Designing a minibinder against a Zymoseptoria tritici CFEM protein

The target is a CFEM domain-containing extracellular membrane protein from Zymoseptoria tritici.

Target sequence: MQLTKYLLLATTMSTAVSARIGVTQNCVGPPGYEAVSMCKKAGGTQTNVQGDDFGCCLPAQLKAVQTYRQLCKSAHGSEPHPFTPTYCRLG

Starting binder: NNNSLLEEAEGFSVEELRELLRDNVREELPSMPKKHRKAIRKGLKKVRKAIKKGKRKIVKRLIRKIIQMILNGPEEEEELEAAIEEEED

Modelled complex:
């Protein structure tokens, strides 16, 4: 039935422009493999911070930022902070 | 610190950042403490004023501060209030 496929496409095609805008966060302290893992667990993508390969581009959503903050704290890192550039592209 | 210049180089338009701001305000503002909601609404008023004046760099800076307050919590409230005061005249 083509109607069912059409309904699924319609629900998955609803993407706002803002859904592709992320925010950068950096957790200082943990080794890079932990930083990459924390970033992925929070829904983010690894990104650079001026010669540092371990920053995170997070969905610009409170839940994602809070998850990353908690993971950073659990790994004995610093309080995460945004870095330059503040925004990044997801996807 | 030249953050405003680097942020412009990252290529997000005022229109894209306004959509991000709208979505975050809609999603998060109702659940915020009253003090934070007041600061954010004040910032939104300044964004609207700066847009009318065509002050694109100021608009982007204000949006950044509001987003950071929404996402990073109360530690950023003083920075938002300071940015609002800077743009008042």
């Amino acid at each position: 039935m083509q109607l069912t496929k059409y309904l699924l496409l319609a629900t998955t095609m609803s993407t706002a422009v803002s859904a592709r805008i992320g925010v950068t966060q950096n957790c200082v302290g943990p080794p890079g493999y932990e930083a990459v893992s924390m970033c992925k667990k929070a829904g983010g993508t690894q990104t650079n911070v001026q010669g540092d390969d371990f920053g995170c581009c997070l969905p610009a959503q409170l839940k994602a930022v809070q998850t990353y903050r908690q993971l950073c704290k659990s790994a004995h890192g610093s309080e995460p902070h945004p870095f330059t550039p503040t925004y990044c592209r997801l996807g | 610190n030249n953050n405003s210049l680097l942020e412009e180089a990252e290529g997000f338009s005022v229109e894209e950042l306004r959509e991000l701001l709208r979505d975050n305000v809609r999603e998060e503002l109702p659940s915020m403490p009253k003090k934070h909601r007041k600061a954010i609404r004040k910032g939104l008023k300044k964004v609207r004023k700066a847009i009318k004046k065509g002050k694109r760099k100021i608009v982007k800076r204000l949006i950044r501060k509001i987003i950071q307050m929404i996402l990073n919590g109360p530690e950023e409230e003083e920075e938002l209030e300071a940015a609002i005061e800077e743009e008042e005249d």

All structures and binding effects here are computed, not measured, and may be mistaken.

What does F12Y do to a binder loop residue whose ring lies against the target's Ile21, Tyr87, Cys88 and Arg89? The modelled interaction gets weaker. Tyr12 keeps only Ile21, and the binder's Gly11 loses its backbone hydrogen bond to Arg89. In this setting, making room for the added hydroxyl may displace the loop.

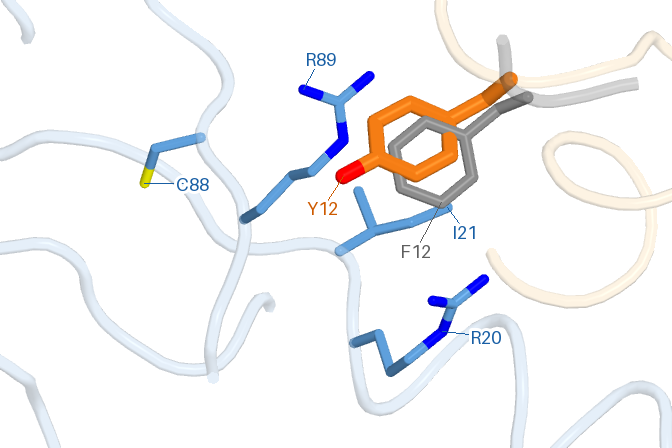
F12Y near target Ile21, Cys88 and Arg89, with the old binder overlaid on the new pose, the old side chain gray, the new one orange and target residues blue. These views use one predicted model apiece and draw its polar contacts as dashes; a bond that most other predictions lack is treated as absent in the text.

The binder's Glu28, in helix 2, rests against the target's Leu62. How does E28D, the same charge on a shorter side chain, fare? It comes out behind in the prediction. Asp28 keeps that contact and adds a hydrogen bond to the Leu62 backbone, but the binder's Leu71 loses touch with Leu62. Here the new bond perhaps fails to repay the lost hydrophobic packing.

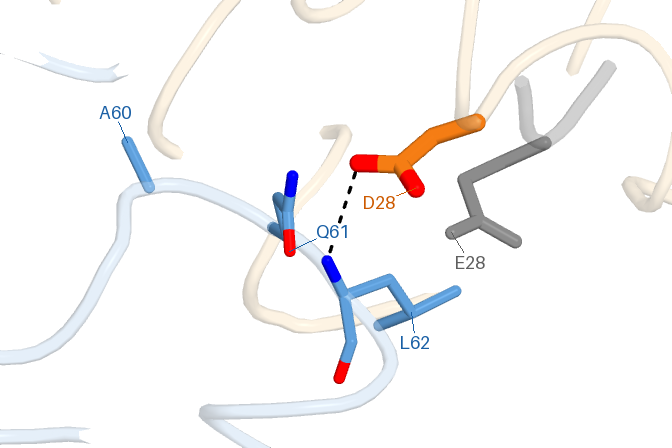
E28D beside target Ala60, Gln61 and Leu62.

What about N3H/R64I, where the binder's Asn3 has no lasting target contact and Arg64, in helix 4, leans on the target's Thr86? Predicted affinity decreases. His3 stays free, while Ile64 meets Tyr87 and forms a backbone hydrogen bond with it. The binder shifts: Gln68 reaches the target's Pro85, Asn72 trades Gln25 for Phe83, and Leu71 leaves Val65. The new position may simply fit less well.

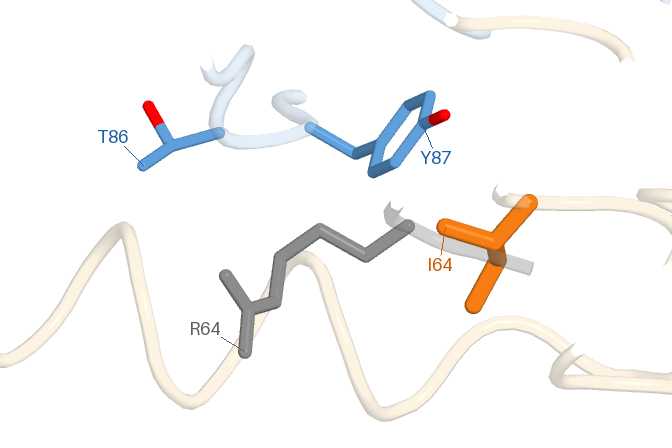
R64I with target Thr86 and Tyr87.

How does the mutant F12Y/L17I/D23H/E28D behave? Besides the Phe12 and Glu28 contacts, it alters the binder's Leu17, which touches the target's Tyr87, and Asp23, which hydrogen bonds to Ser18. The result is a large predicted loss. No reliable binding position emerges, so no contacts can show which edit matters most.

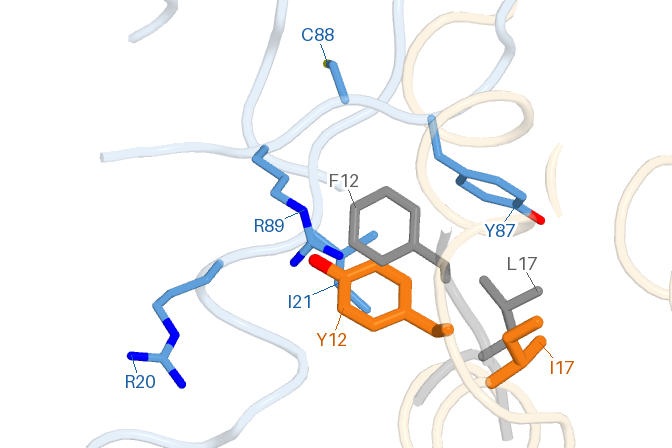
F12Y and L17I overlaid on the earlier pose, near target Ile21, Tyr87 and Arg89.

In the binder, Glu16 touches the target's Val17, and Leu71 nestles among Val23, Ala60, Gln61, Leu62 and Val65. What happens when they change along with Leu17 and Asp23, in E16W/L17Y/D23T/L71F? Computed binding goes down sharply, and the binder's placement becomes uncertain. Three new aromatic side chains could crowd the interface, though none is tested alone.

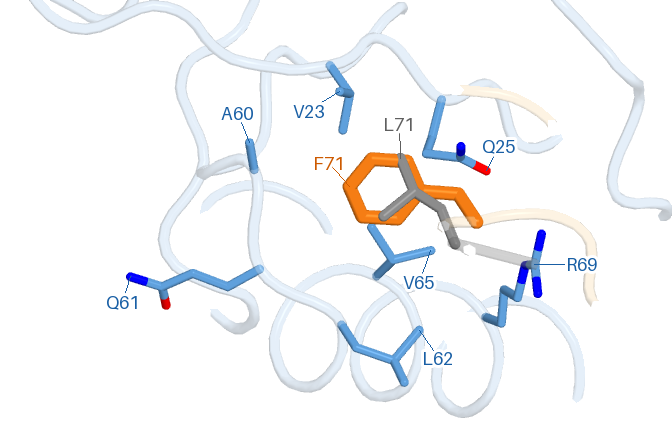
L71F among target Val23, Ala60, Leu62 and Val65.

E10A/L17F/N24F/N72K replaces binder residues that touch the target's Pro85 and Tyr87, and two asparagines that hydrogen bond to the Ala60 backbone and Gln25. What follows? The modelled interaction gets much weaker, with no dependable arrangement of the two proteins. Phenylalanine cannot reproduce the side-chain hydrogen bonding of Asn24, which is one possible cost among several.

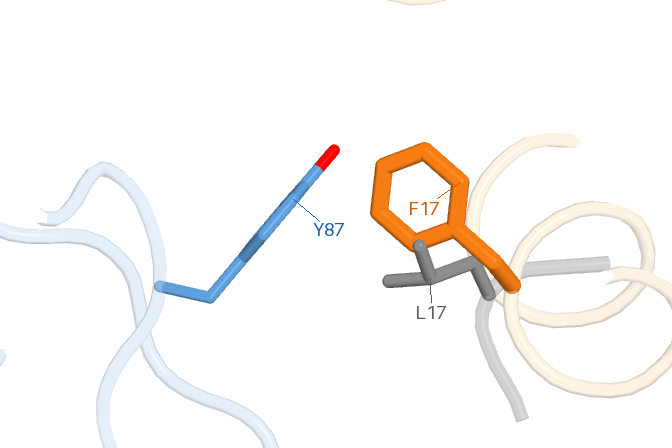
L17F overlaid on the earlier pose, beside target Tyr87.

What if F12L puts a smaller hydrophobic side chain where the binder's Phe12 spans Ile21 and the target's Tyr87 to Arg89? This is a predicted loss. Leu12 holds Ile21 and Tyr87 but misses Cys88 and Arg89. Elsewhere the binder's Leu20 gains Val17, while Asp23 loses Ser18 and Leu71 loses Val65. Leucine probably covers too little of the surface that a flat ring can reach.

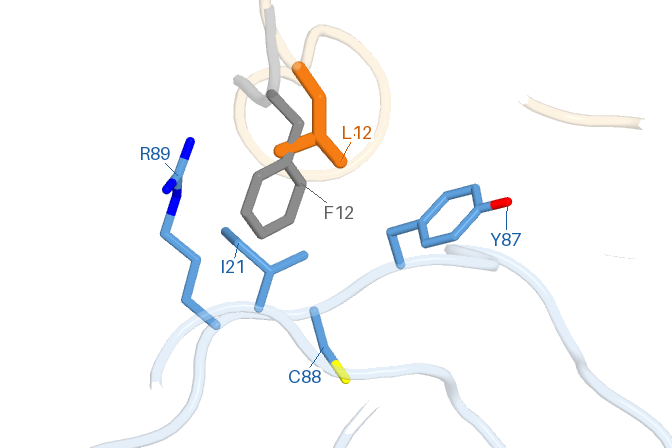
F12L with target Ile21, Tyr87, Cys88 and Arg89.

How does F12Y/E16G turn out, changing that same ring and removing the binder side chain that touches the target's Val17? It falls far behind in the prediction, and the complex cannot be placed with confidence. The drop exceeds that of F12Y alone, so Gly16 seems to add a cost, perhaps because glycine tends to loosen helices.

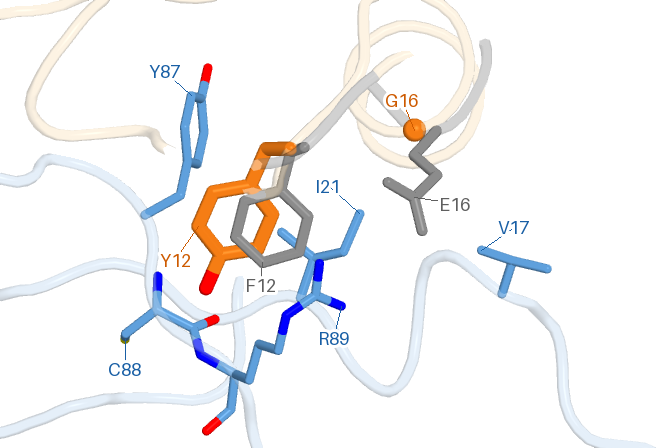
F12Y and E16G overlaid on the earlier pose, near target Val17, Ile21 and Arg89.

The binder's Glu7 makes no regular contact, Leu17 meets the target's Tyr87, Arg64 meets Thr86, and Ile67 grazes Val23 and Tyr87. What does E7Y/L17W/R64L/I67F do? Predicted affinity decreases steeply, leaving no trustworthy model of the contacts. Large rings at both 17 and 67 might overfill the space around Tyr87.

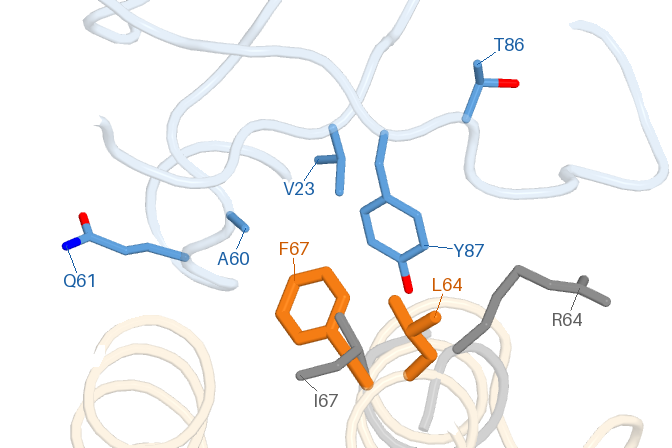
I67F and R64L near target Val23, Thr86 and Tyr87.

And N3S/E10Y/I63L/L71Q? In the binder, Asn3 is free, Glu10 touches the target's Pro85, Ile63 brushes Tyr87, and Leu71 fills the patch around Val23 and Leu62. Computed binding drops a long way, and the docking is unresolved. A polar glutamine would suit that largely hydrophobic patch poorly, but the other edits may contribute.

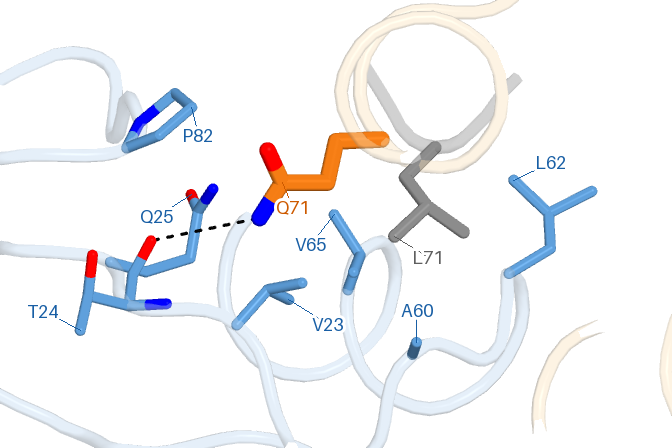
L71Q among target Val23, Ala60, Leu62 and Val65.

What does E10V do alone, at the spot in the binder's helix 1 that rests on the target's Pro85? It brings a large predicted loss, with no credible bound arrangement. One modest contact hardly explains this. Valine suits helices less well than glutamate, but alanine and tyrosine also appear here in mutants with large predicted losses, so glutamate itself may matter.

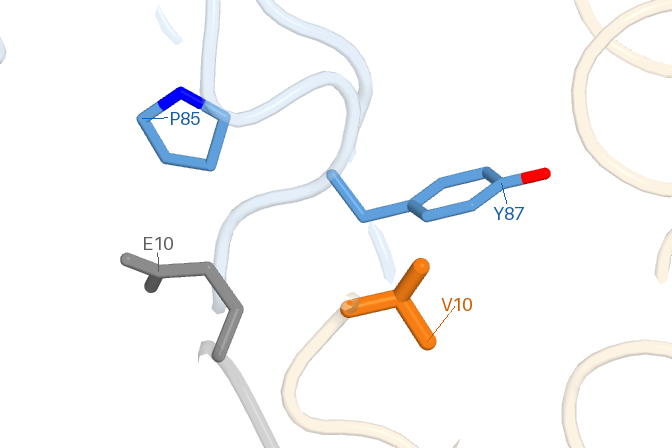
E10V overlaid on the earlier pose, with target Pro85 and Tyr87.

The binder's Leu20 sits against the target's Ser18, Ile21, Ala60 and Tyr87, and Asn72 hydrogen bonds to Gln25. How does enlarging both, in L20F/N72Q, work out? The modelled interaction weakens greatly, and where the binder sits is unclear. A ring may be too bulky for the enclosed position 20, although the longer Gln72 could share the blame.

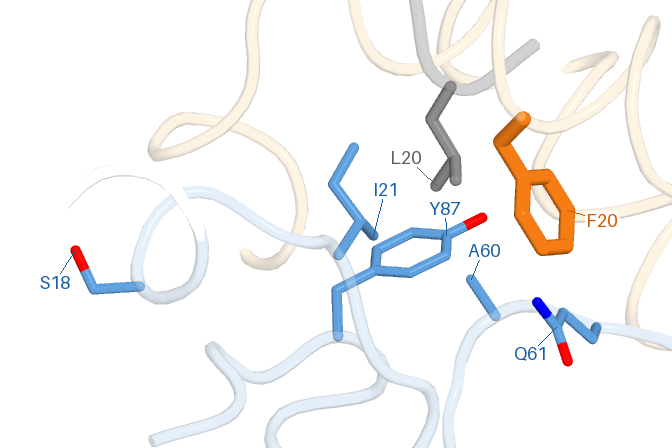
L20F among target Ser18, Ile21, Ala60 and Tyr87.

What about E19K/I67V, which reverses a binder charge next to the target's Val17 and trims the side chain that skims Val23 and Tyr87? Predicted affinity increases, and this mutant replaces the starting design as the running best. Val67 settles against Tyr87, while Lys19 only brushes Ser18. The binder's Glu16 loses Val17, Asp23 loses Ser18 and Leu71 loses Val65, so those contacts appear dispensable. The smaller valine may let helix 4 approach Tyr87, though the two edits are not separated here.

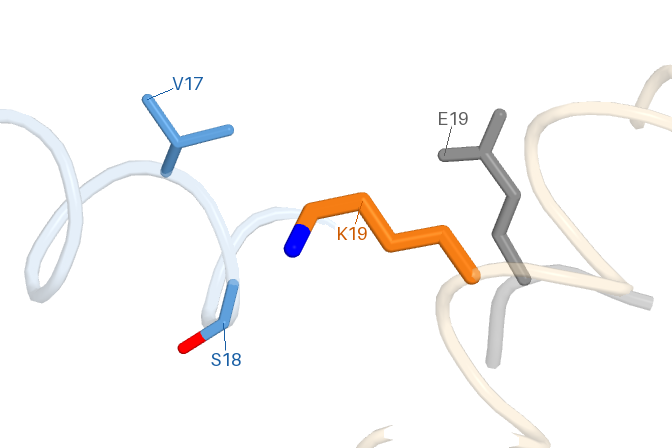
E19K beside target Val17 and Ser18.

In this running best, Phe12 still spans the target's Ile21, Tyr87, Cys88 and Arg89, and the binder's Gln68 both touches and hydrogen bonds to Tyr87. What does F12Y/Q68W do? Computed binding goes down heavily, and the model offers no firm placement. Tryptophan's bulk and the loss of the glutamine amide could both disturb the fit at Tyr87.

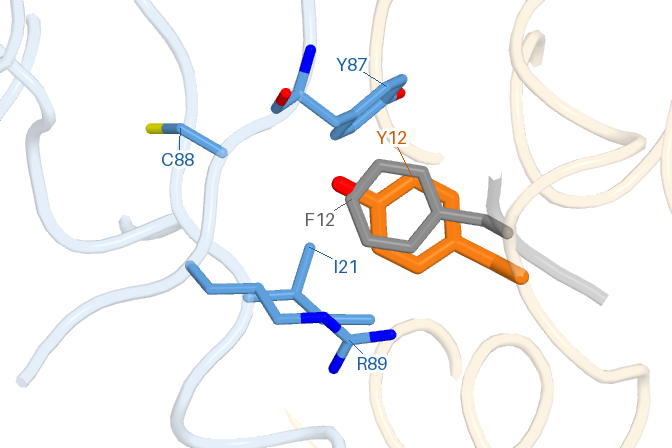
F12Y with target Ile21, Tyr87, Cys88 and Arg89.

Does the picture change with F12Y/I58L/Q68W/E76A, which also edits the binder's Ile58, free of lasting contact, and Glu76, at the fringe of the target's Pro82? This too lands far behind the running best in the prediction. Its contacts cannot be read reliably, and the two peripheral edits evidently do not rescue the other pair.

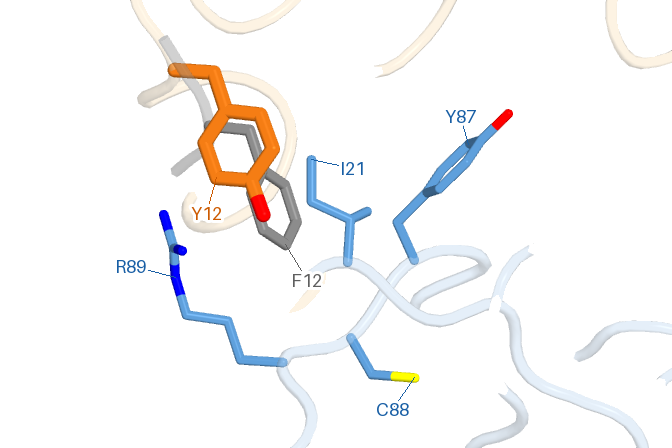
F12Y overlaid on the earlier pose, near target Ile21, Tyr87 and Arg89.

What comes of F12Y/E28D/R64L/K65Q? The binder's Phe12 and Glu28 sit as before, Arg64 now touches the target's Tyr87 and makes a backbone hydrogen bond to it, and Lys65 has no stable partner. The mutant is a predicted gain and becomes the running best. Tyr12 contacts Ile21, Tyr87 and Arg89, and Asp28 hydrogen bonds to the Leu62 backbone. Leu64 preserves both links to Tyr87, and Gln65 stays free. The unedited binder residue Glu8 now touches Pro85 and hydrogen bonds to the side chain and backbone of Thr86, which may account for the gain. F12Y and E28D each gave a predicted loss in the starting design, so their effects may depend on the surrounding sequence, or the other edits may outweigh them.

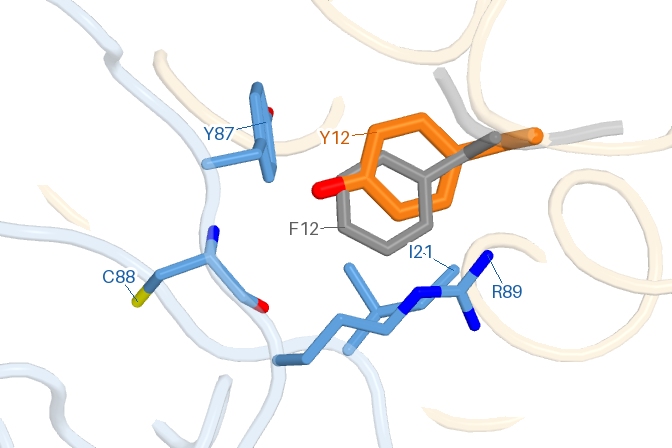
F12Y among target Ile21, Tyr87, Cys88 and Arg89.

Does M32L matter, given that the binder's loop residue Met32 has no consistent target contact? The modelled interaction gets stronger, and the edit joins the running best. Leu32 makes only a glancing contact with the target's Leu62, too little to explain the result with certainty. Leucine might extend the hydrophobic edge of the interface or steady the loop.

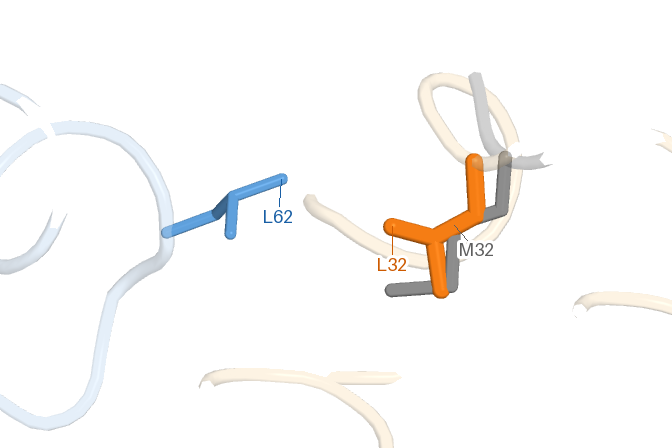
M32L beside target Leu62.

The binder's Lys19 now has no persistent contact, while Gln68 lies against the target's Tyr87 and hydrogen bonds to it through both backbone and side chain. How does K19E/Q68W fare? Predicted affinity decreases, so the running best stands. Glu19 is also free. Trp68 reaches Pro82 and Pro85 and keeps the backbone bond, but gives up the side-chain bond and packing with Tyr87. That trade is the likelier cause, in line with the other Trp68 mutants, though the charge reversal may contribute.

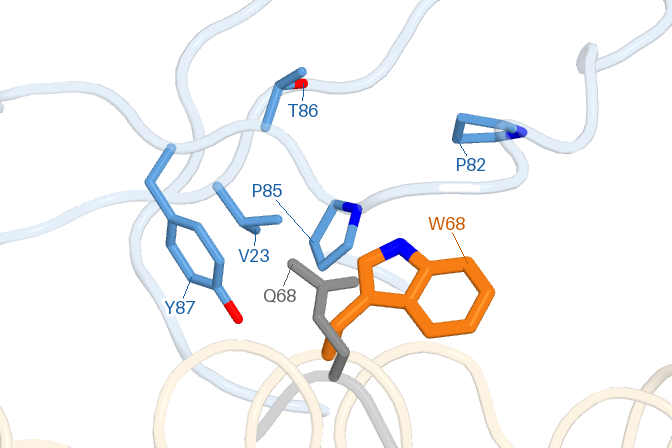
Q68W near target Pro82, Pro85 and Tyr87.

The overall best carries F12Y/E19K/E28D/M32L/R64L/K65Q/I67V. It comes out far ahead of the start in the prediction, with a confidently modelled interface.

Final binder: NNNSLLEEAEGYSVEELRKLLRDNVREDLPSLPKKHRKAIRKGLKKVRKAIKKGKRKIVKRLILQIVQMILNGPEEEEELEAAIEEEED

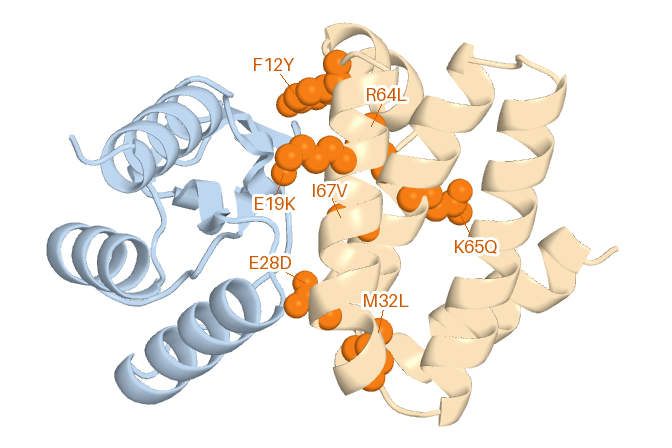
The final complex, with the target pale blue, the binder pale orange and side chains that differ from the start as orange spheres.

What does this target want from a binder? The predictions favor surrounding its Tyr87 with an aromatic ring at binder position 12, modest hydrophobic side chains at 64 and 67, and a hydrogen-bonding glutamine at 68. The ring also reaches Ile21 and Arg89, with Leu20 adding cover on Ile21. A second patch, formed by the target's Val23, Ala60, Gln61 and Leu62, takes the binder's Leu71, with Leu32 at its edge. Polar links complete the modelled fit: binder Glu8 bonds to Thr86 and Tyr87, the Gly11 backbone to Arg89, and Asn24 and Asp28 to the backbones of Ala60 and Leu62, while Glu16 forms a salt bridge with Arg89.

The predictions disfavor valine at binder position 10 and leucine at 12. On the less certain evidence of combined edits, they also argue against glycine at 16, large rings at 17, 20, 67, 68 or 71, and a polar side chain at 71. Tyr12 and Asp28 are favored only as part of the combination, since each alone weakens the starting design's predicted binding.